The starting design was a nanobody with no well-defined position on its target, an archaeal molybdopterin converting factor subunit 1. All structures and effects on binding described here came from computation, and none was measured.

Target sequence: MVTVKFFASFREKIGKSEIKLSTGGETTVENVIEALEKKIPGLKKLIAEGNAVVALNEEVAAEDAVVKEGDEIAIFPPVSGGCRHD

Starting nanobody: QVQLQESGGGLVQAGGSLRLSCAASGSISGAKSLTWYRQAPGKQREWVATMFRGGILDYASSVEGRFTLSRDNAKNTVYLQMNSLKPEDTAVYYCNLEKNGRDYWGQGTQVTVSS

Modelled complex:
């Protein structure tokens, strides 16, 4: 399972703290976001308008970053100095 | 244009298994998603499971652990393996392919689970 966690305003607007998805192999952050968009209509707009930080295993990730089973993706609002904050 | 054909439906006793196939006339590579829906008589169409680009899988809670998606790219076919079938799974099953901003639908295949 790949776990996608939502924090702060994203968690509140989505109404869930996490969603789990299966993958049969390697995929990308972009593909995960596309799958989530079908489950949560408007997610990509929310990410764009909120200037969301997308992290993969606690490191900021580009859309082409490789995602594997057991990985964790976090979506949260930007913080000053790059520190995570709930 | 992509044409979809479901197959593998039939009559099975509760606790049994079936494997549905959704065969596409064109490549399923690059498709945004392939989704199974089902519709029982007198009910609204129900989402069952989706295969997303990149091999990501998602299941409705009513079927998770019992149904498994897989695909064969060489045959442009997605499969739905249905195990531990219940009478409540009785429905016409449809596949939908989302590709290039368009939705393509199959004709449906009947699954009937007897008690």
């Amino acid at each position: 399972m790949v776990t996608v966690k939502f924090f702060a305003s994203f968690r509140e607007k989505i109404g869930k703290s996490e969603i789990k998805l299966s993958t049969g192999g390697e995929t990308t952050v972009e593909n995960v976001i596309e799958a989530l968009e079908k489950k949560i209509p408007g997610l990509k707009k929310l990410i764009a308008e909120g200037n969301a930080v997308v992290a993969l295993n606690e490191e900021v990730a580009a859309e082409d970053a490789v995602v594997k089973e057991g990985d964790e993706i976090a979506i949260f609002p930007p913080v000053s100095g790059g520190c995570r904050h709930d | 244009q992509v044409q979809l054909q479901e197959s593998g439906g039939g009559l099975v006793q509760a606790g049994g298994s079936l494997r549905l196939s959704c065969a596409a006339s064109g490549s399923i590579s690059g498709a945004k998603s392939l989704t199974w829906y089902r519709q029982a008589p007198g009910k609204q169409r129900e989402w069952v499971a989706t295969m997303f680009r990149g091999g990501i899988l998602d299941y409705a809670s009513s079927v998770e652990g019992r149904f498994t998606l897989s695909r064969d790219n060489a045959k442009n076919t997605v499969y739905l393996q249905m195990n531990s079938l219940k009478p409540e799974d009785t429905a016409v099953y449809y596949c939908n392919l989302e590709k290039n901003g368009r939705d393509y639908w199959g004709q449906g295949t009947q699954v009937t689970v007897s008690s």

Residues are numbered sequentially along each chain, without an antibody numbering scheme. Every substitution was in the nanobody, and each trial was built on and compared with the best design so far.

Trial 1 placed G55S in CDR2 and was predicted to be damaging. Serine added a small polar side chain and restricted the backbone, but neither version docked reliably, so no contact could explain the loss.

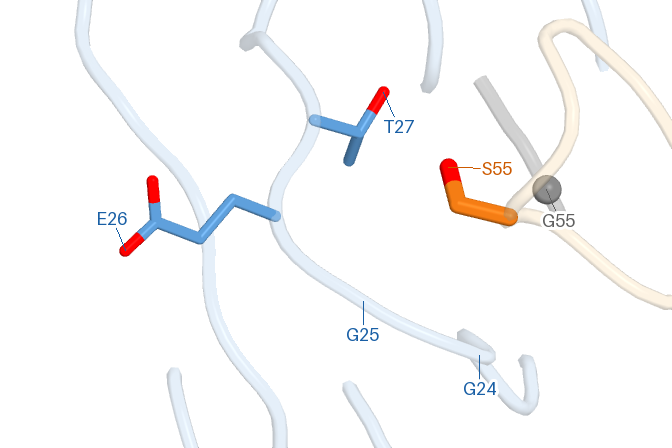
G55S near target G24, G25, E26 and T27, with the old side chain in gray, the new one in orange and target residues in blue, as in all the close-ups. Throughout, dashed lines are the polar contacts of just the one model drawn; a bond that most other predictions lack is treated as absent in the text.

In trial 2, the CDR3 substitution E98N was also predicted to be damaging. It replaced a negative charge with a shorter, neutral amide, and the nanobody's position remained uncertain.

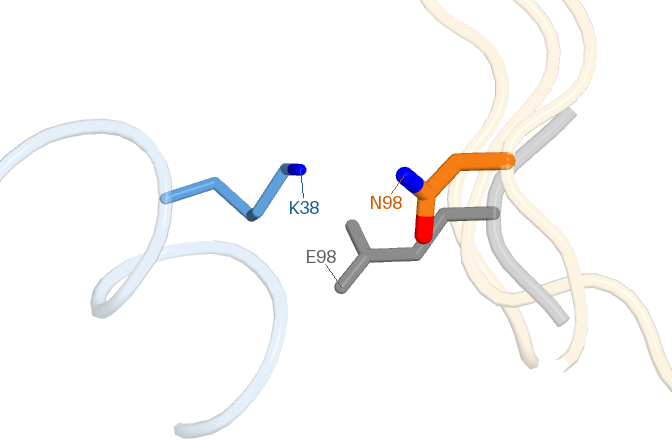
E98N with target K38.

Trial 3 paired G54S with L57V in CDR2, and the prediction was damaging. The loop lost a flexible glycine and gained a β-branched valine. With no settled complex, neither change could be singled out.

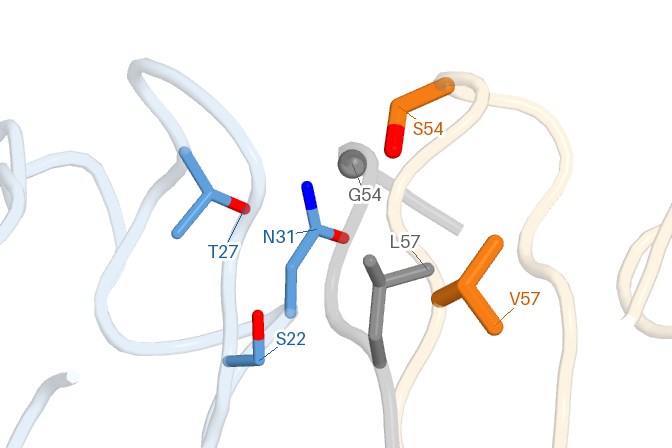
G54S and L57V with target S22, T27 and N31.

G54H and E98Y, combined in trial 4, were predicted to be damaging. They brought aromatic rings into CDR2 and CDR3, but the added bulk produced no dependable interface.

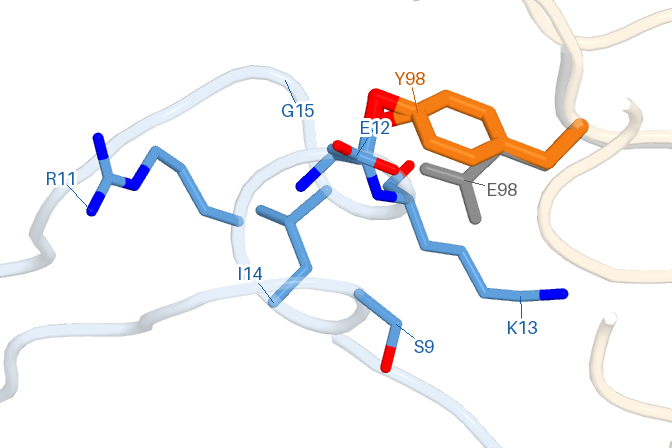
E98Y with target S9 and R11 through G15, the old binder laid onto the new pose.

Trial 5 tested I56T in CDR2, with a damaging predicted effect. A hydrophobic side chain became smaller and more polar, and there were still no reliable contacts to interpret.

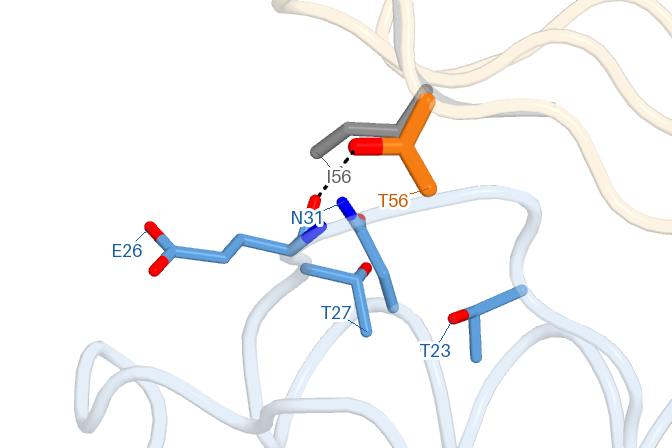
I56T with target T23, E26, T27 and N31, the old binder laid onto the new pose.

In trial 6, G55N was predicted to be advantageous, and it was carried forward. The nanobody now took a defined position, with CDR2 against a strand, a loop and a helix of the target. The backbone of N55 hydrogen-bonded to target T23 and to the backbone of target G24, and the residue also rested against G24. Asparagine suits tight turns and may have helped present this stretch of backbone, although the contacts did not show why it outperformed both glycine and serine.

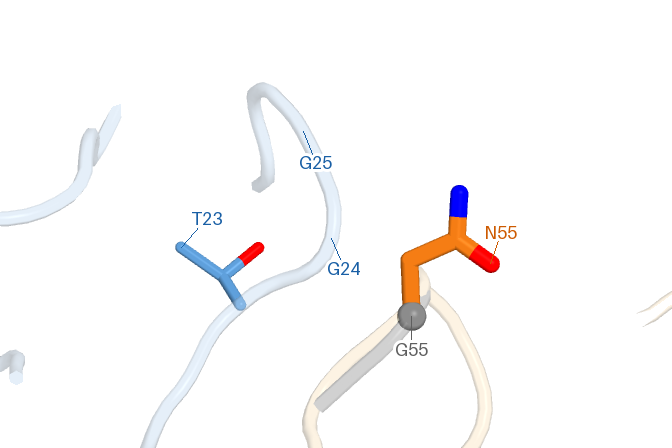
G55N with target T23, G24 and G25.

Trial 7 combined R53W and L57A in CDR2 and was predicted to be severely damaging. R53 had only grazed target N31, whereas L57 had lain against target S22 and shared a backbone hydrogen bond with it. The variant lost its defined position. Either the bulky tryptophan or the shortening to alanine could have been responsible.

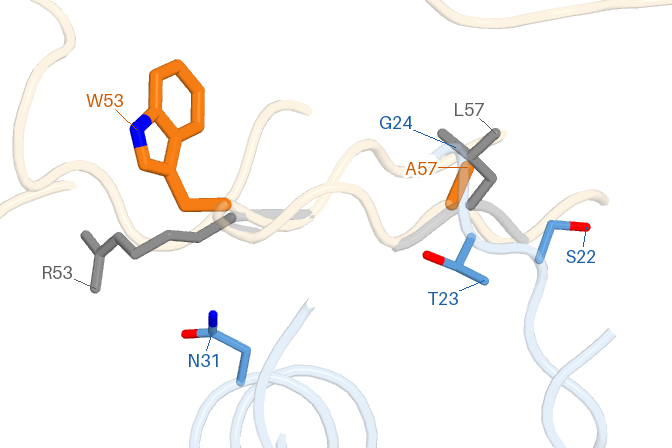
L57A and R53W with target S22, T23, G24 and N31.

For N55R, in trial 8, the prediction was damaging. Arginine gave up the bonds to target T23 and G24, instead touching target G25 and hydrogen-bonding to the backbone of target E26. The whole nanobody shifted. Its K32 formed a salt bridge with target E34, and its Y37 and W47 reached target K38. Meanwhile, nanobody F52, G54 and D58 lost their contacts with target K38, T27 and L21, respectively. The new interactions apparently did not compensate for disturbing the fit of CDR2.

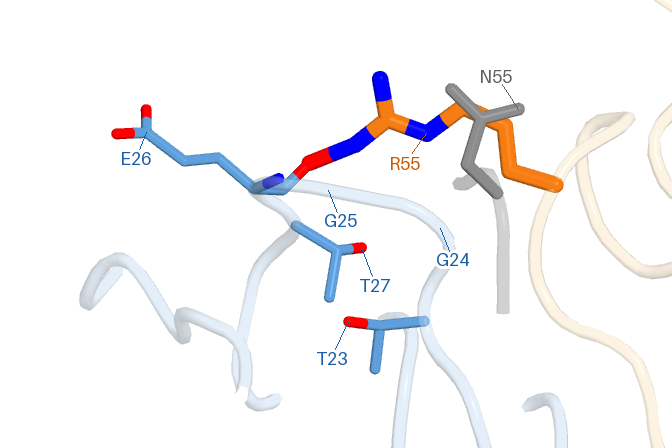
N55R with target T23 through T27.

Trial 9 introduced K32A in CDR1 and D103N in CDR3, a pair predicted to be advantageous. Both joined G55N in the best design so far. They removed one positive and one negative charge, but neither position touched the target consistently before or after. The contacts therefore left the gain unexplained, and it could not be assigned to either substitution alone.

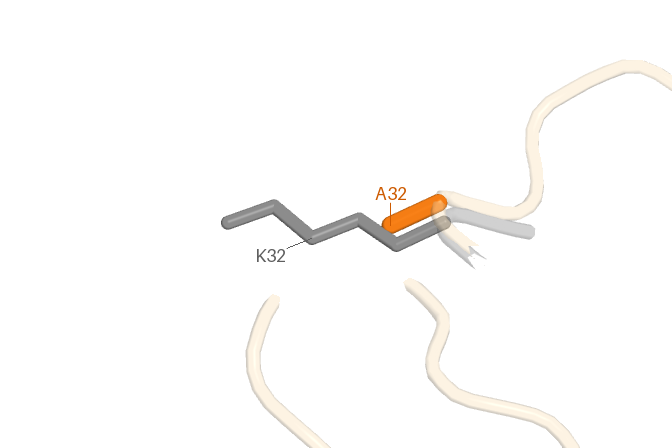
K32A, with no target residue close enough to be drawn.

In trial 10, the CDR2 substitution F52Y was predicted to be tolerated, with essentially no change, and F52 was retained. Both rings lay against A35 and K38 on the target helix. An alanine methyl group and the hydrocarbon stem of a lysine offer a suitable surface for an aromatic ring, and the added hydroxyl found no new partner.

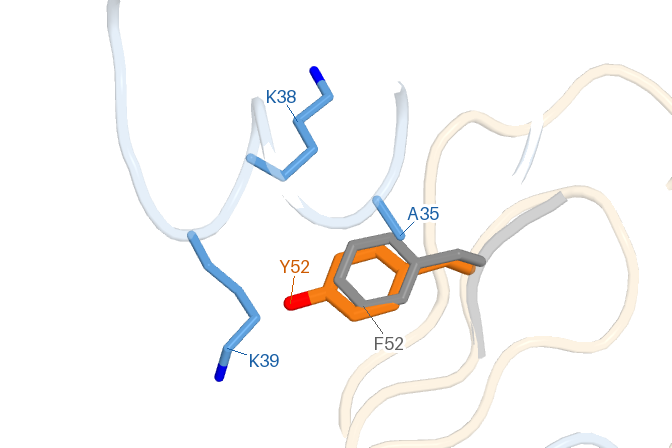
F52Y with target A35, K38 and K39.

A severely damaging effect was predicted for R53T with G54L in trial 11. Beforehand, R53 had made only its marginal contact with target N31, while the backbone of G54 had hydrogen-bonded to target T27. Afterward, the nanobody no longer docked reliably. Leucine may have crowded the turn or disfavored a shape open to glycine, but G54 was never changed alone, so the threonine could also have contributed.

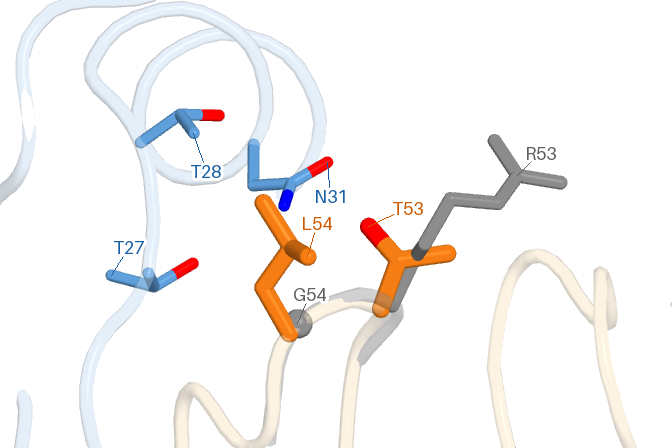
G54L and R53T with target T27, T28 and N31, the variant laid onto the earlier design's pose.

Trial 12 made the single substitution F52L, which was predicted to be highly damaging. The packing against target A35 and K38 gave way to an uncertain placement of the whole nanobody. Since tyrosine had been tolerated, the likely requirement was a broad, flat ring, which the hydrophobic but smaller leucine could not supply.

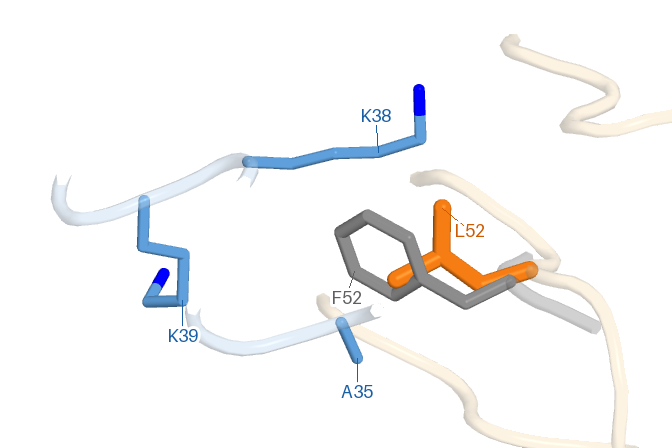
F52L with target A35, K38 and K39.

Together, L57M and D58N in trial 13 were predicted to be tolerated, leaving the best design so far unchanged. Methionine kept the backbone bond and packing with target S22 and also reached target T23. D58 had packed against target L21 and K39 and formed a salt bridge with that lysine. Asparagine preserved the packing, replaced the salt bridge with a hydrogen bond, and added another to the backbone of target K20. The negative charge thus seemed dispensable, at least alongside methionine, when polar contacts took its place.

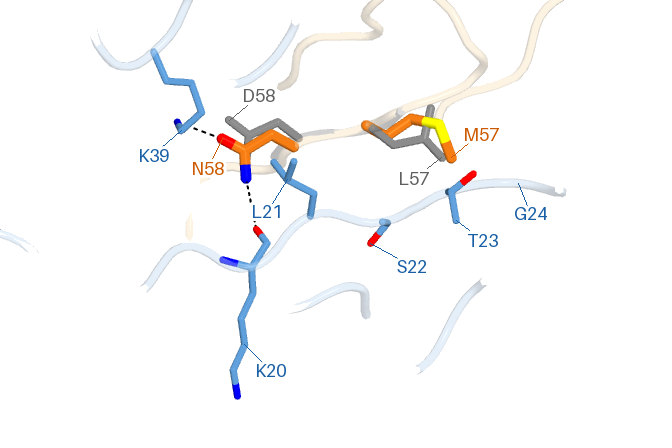
L57M and D58N with target K20 through G24 and K39.

Trial 14 changed the same CDR2 positions with L57I and D58I, and the predicted effect was severely damaging. No reliable interface remained where these residues had met target S22, L21 and K39. Isoleucine at 58 could offer the lysine neither a charge nor a side-chain hydrogen bond, and at 57 it placed a branch beside the backbone. Either could have mattered.

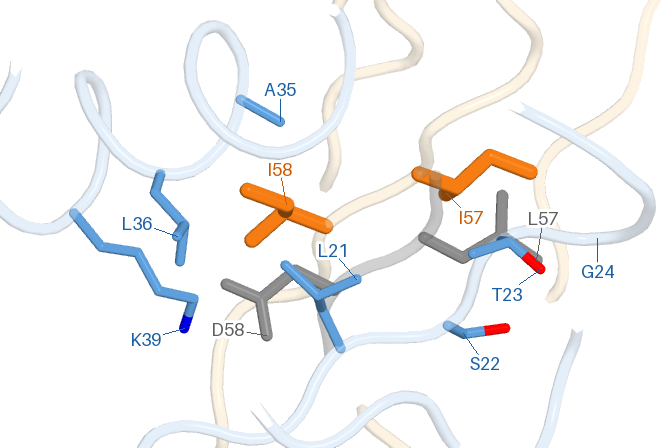
D58I and L57I with target L21 through G24, A35, L36 and K39.

On its own in trial 15, L57V was predicted to be damaging. The backbone bond to target S22 survived, but the packing on that residue was lost, as was the packing of nanobody N55 on target G24. Valine was probably too short or branched too near the backbone. That reading agreed with the tolerated pair containing methionine and the damaging pairs containing alanine or isoleucine.

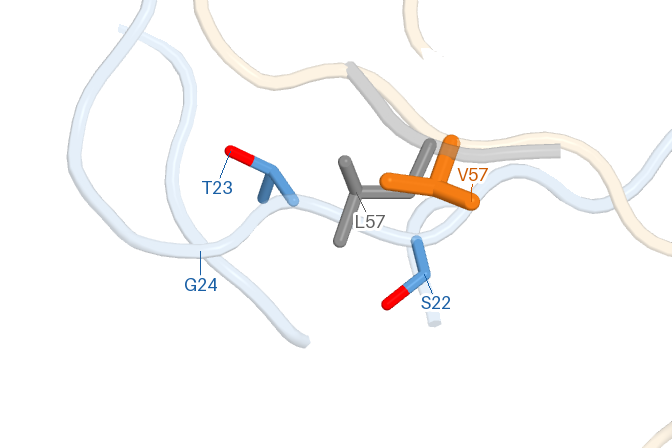
L57V with target S22, T23 and G24.

Trial 16 returned to I56T, now in a design with a defined interface, and it was predicted to be highly damaging. I56 had nestled among target L21, T27, N31, V32 and A35, where strand, loop and helix came together. With threonine, the docking became uncertain. Its hydroxyl was presumably a poor match for this largely nonpolar pocket, since burying a polar group is costly unless it finds a partner.

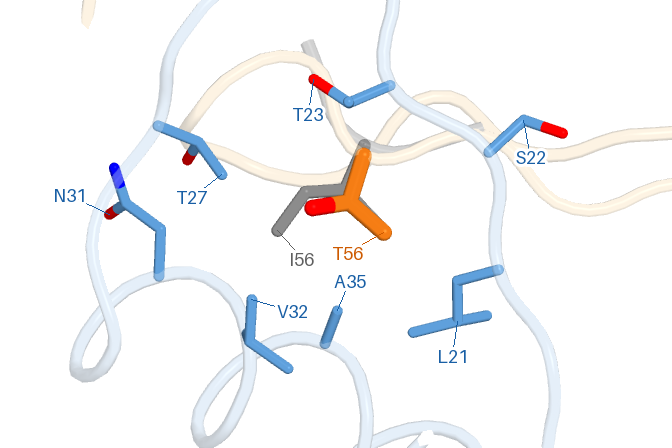
I56T with target L21, S22, T23, T27, N31, V32 and A35, the variant laid onto the earlier design's pose.

In trial 17, I56V was predicted to be strongly advantageous, and it was kept. Valine touched the same target residues as isoleucine, and nanobody framework residue E64 gained a contact with target M1. Removing one methylene group may have let CDR2 seat more comfortably, though the contacts alone did not account for so large a gain. Valine and threonine are nearly the same shape, so their opposite outcomes pointed to a need for nonpolar chemistry here.

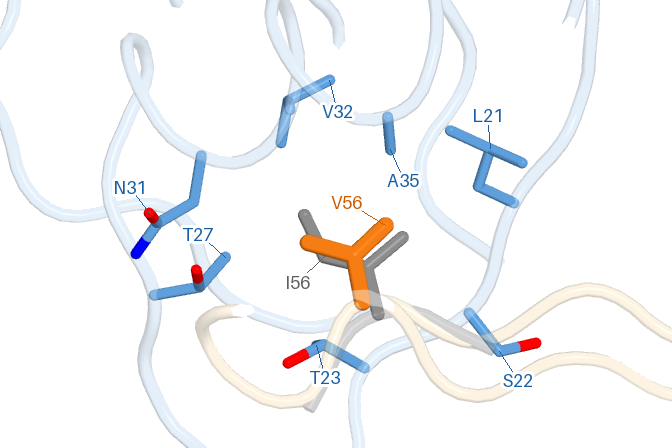
I56V with target L21, S22, T23, T27, N31, V32 and A35.

The best design overall carried K32A, G55N, I56V and D103N. It had a confidently modelled interface and was predicted to bind far better than the starting nanobody.

Final nanobody: QVQLQESGGGLVQAGGSLRLSCAASGSISGAASLTWYRQAPGKQREWVATMFRGNVLDYASSVEGRFTLSRDNAKNTVYLQMNSLKPEDTAVYYCNLEKNGRNYWGQGTQVTVSS

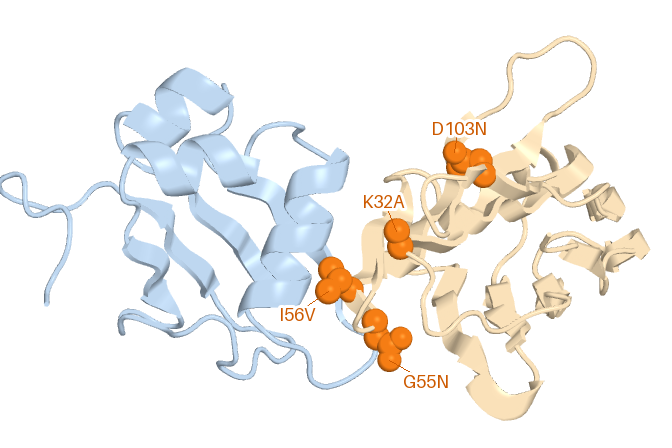
The whole final complex, with the target in pale blue, the nanobody in pale orange and the side chains that differ from the start as orange spheres.

The predictions favored a binder that engaged this target mainly through CDR2. At its center, position 56 called for a compact, nonpolar side chain, preferably valine, in the pocket formed by target L21, T27, N31, V32 and A35. Position 52 needed an aromatic ring against target A35 and K38. Nanobody G54, N55 and L57 supplied backbone hydrogen bonds to target T27, G24 and S22, respectively, with leucine, or possibly methionine, giving position 57 the reach to pack along the target strand. Position 58 suited aspartate, or possibly asparagine, facing target K39. Outside CDR2, nanobody E98 formed a salt bridge with target K38 and E64 touched target M1, while the paired removal of charges at 32 and 103 helped for reasons that remained unclear.

The predictions argued against threonine at 56, leucine at 52, serine or arginine at 55, and short or β-branched residues at 57. Replacing G54 or E98 and making position 58 hydrophobic also looked unfavorable, but that evidence was weaker because it came from combined substitutions or from designs that had not docked reliably.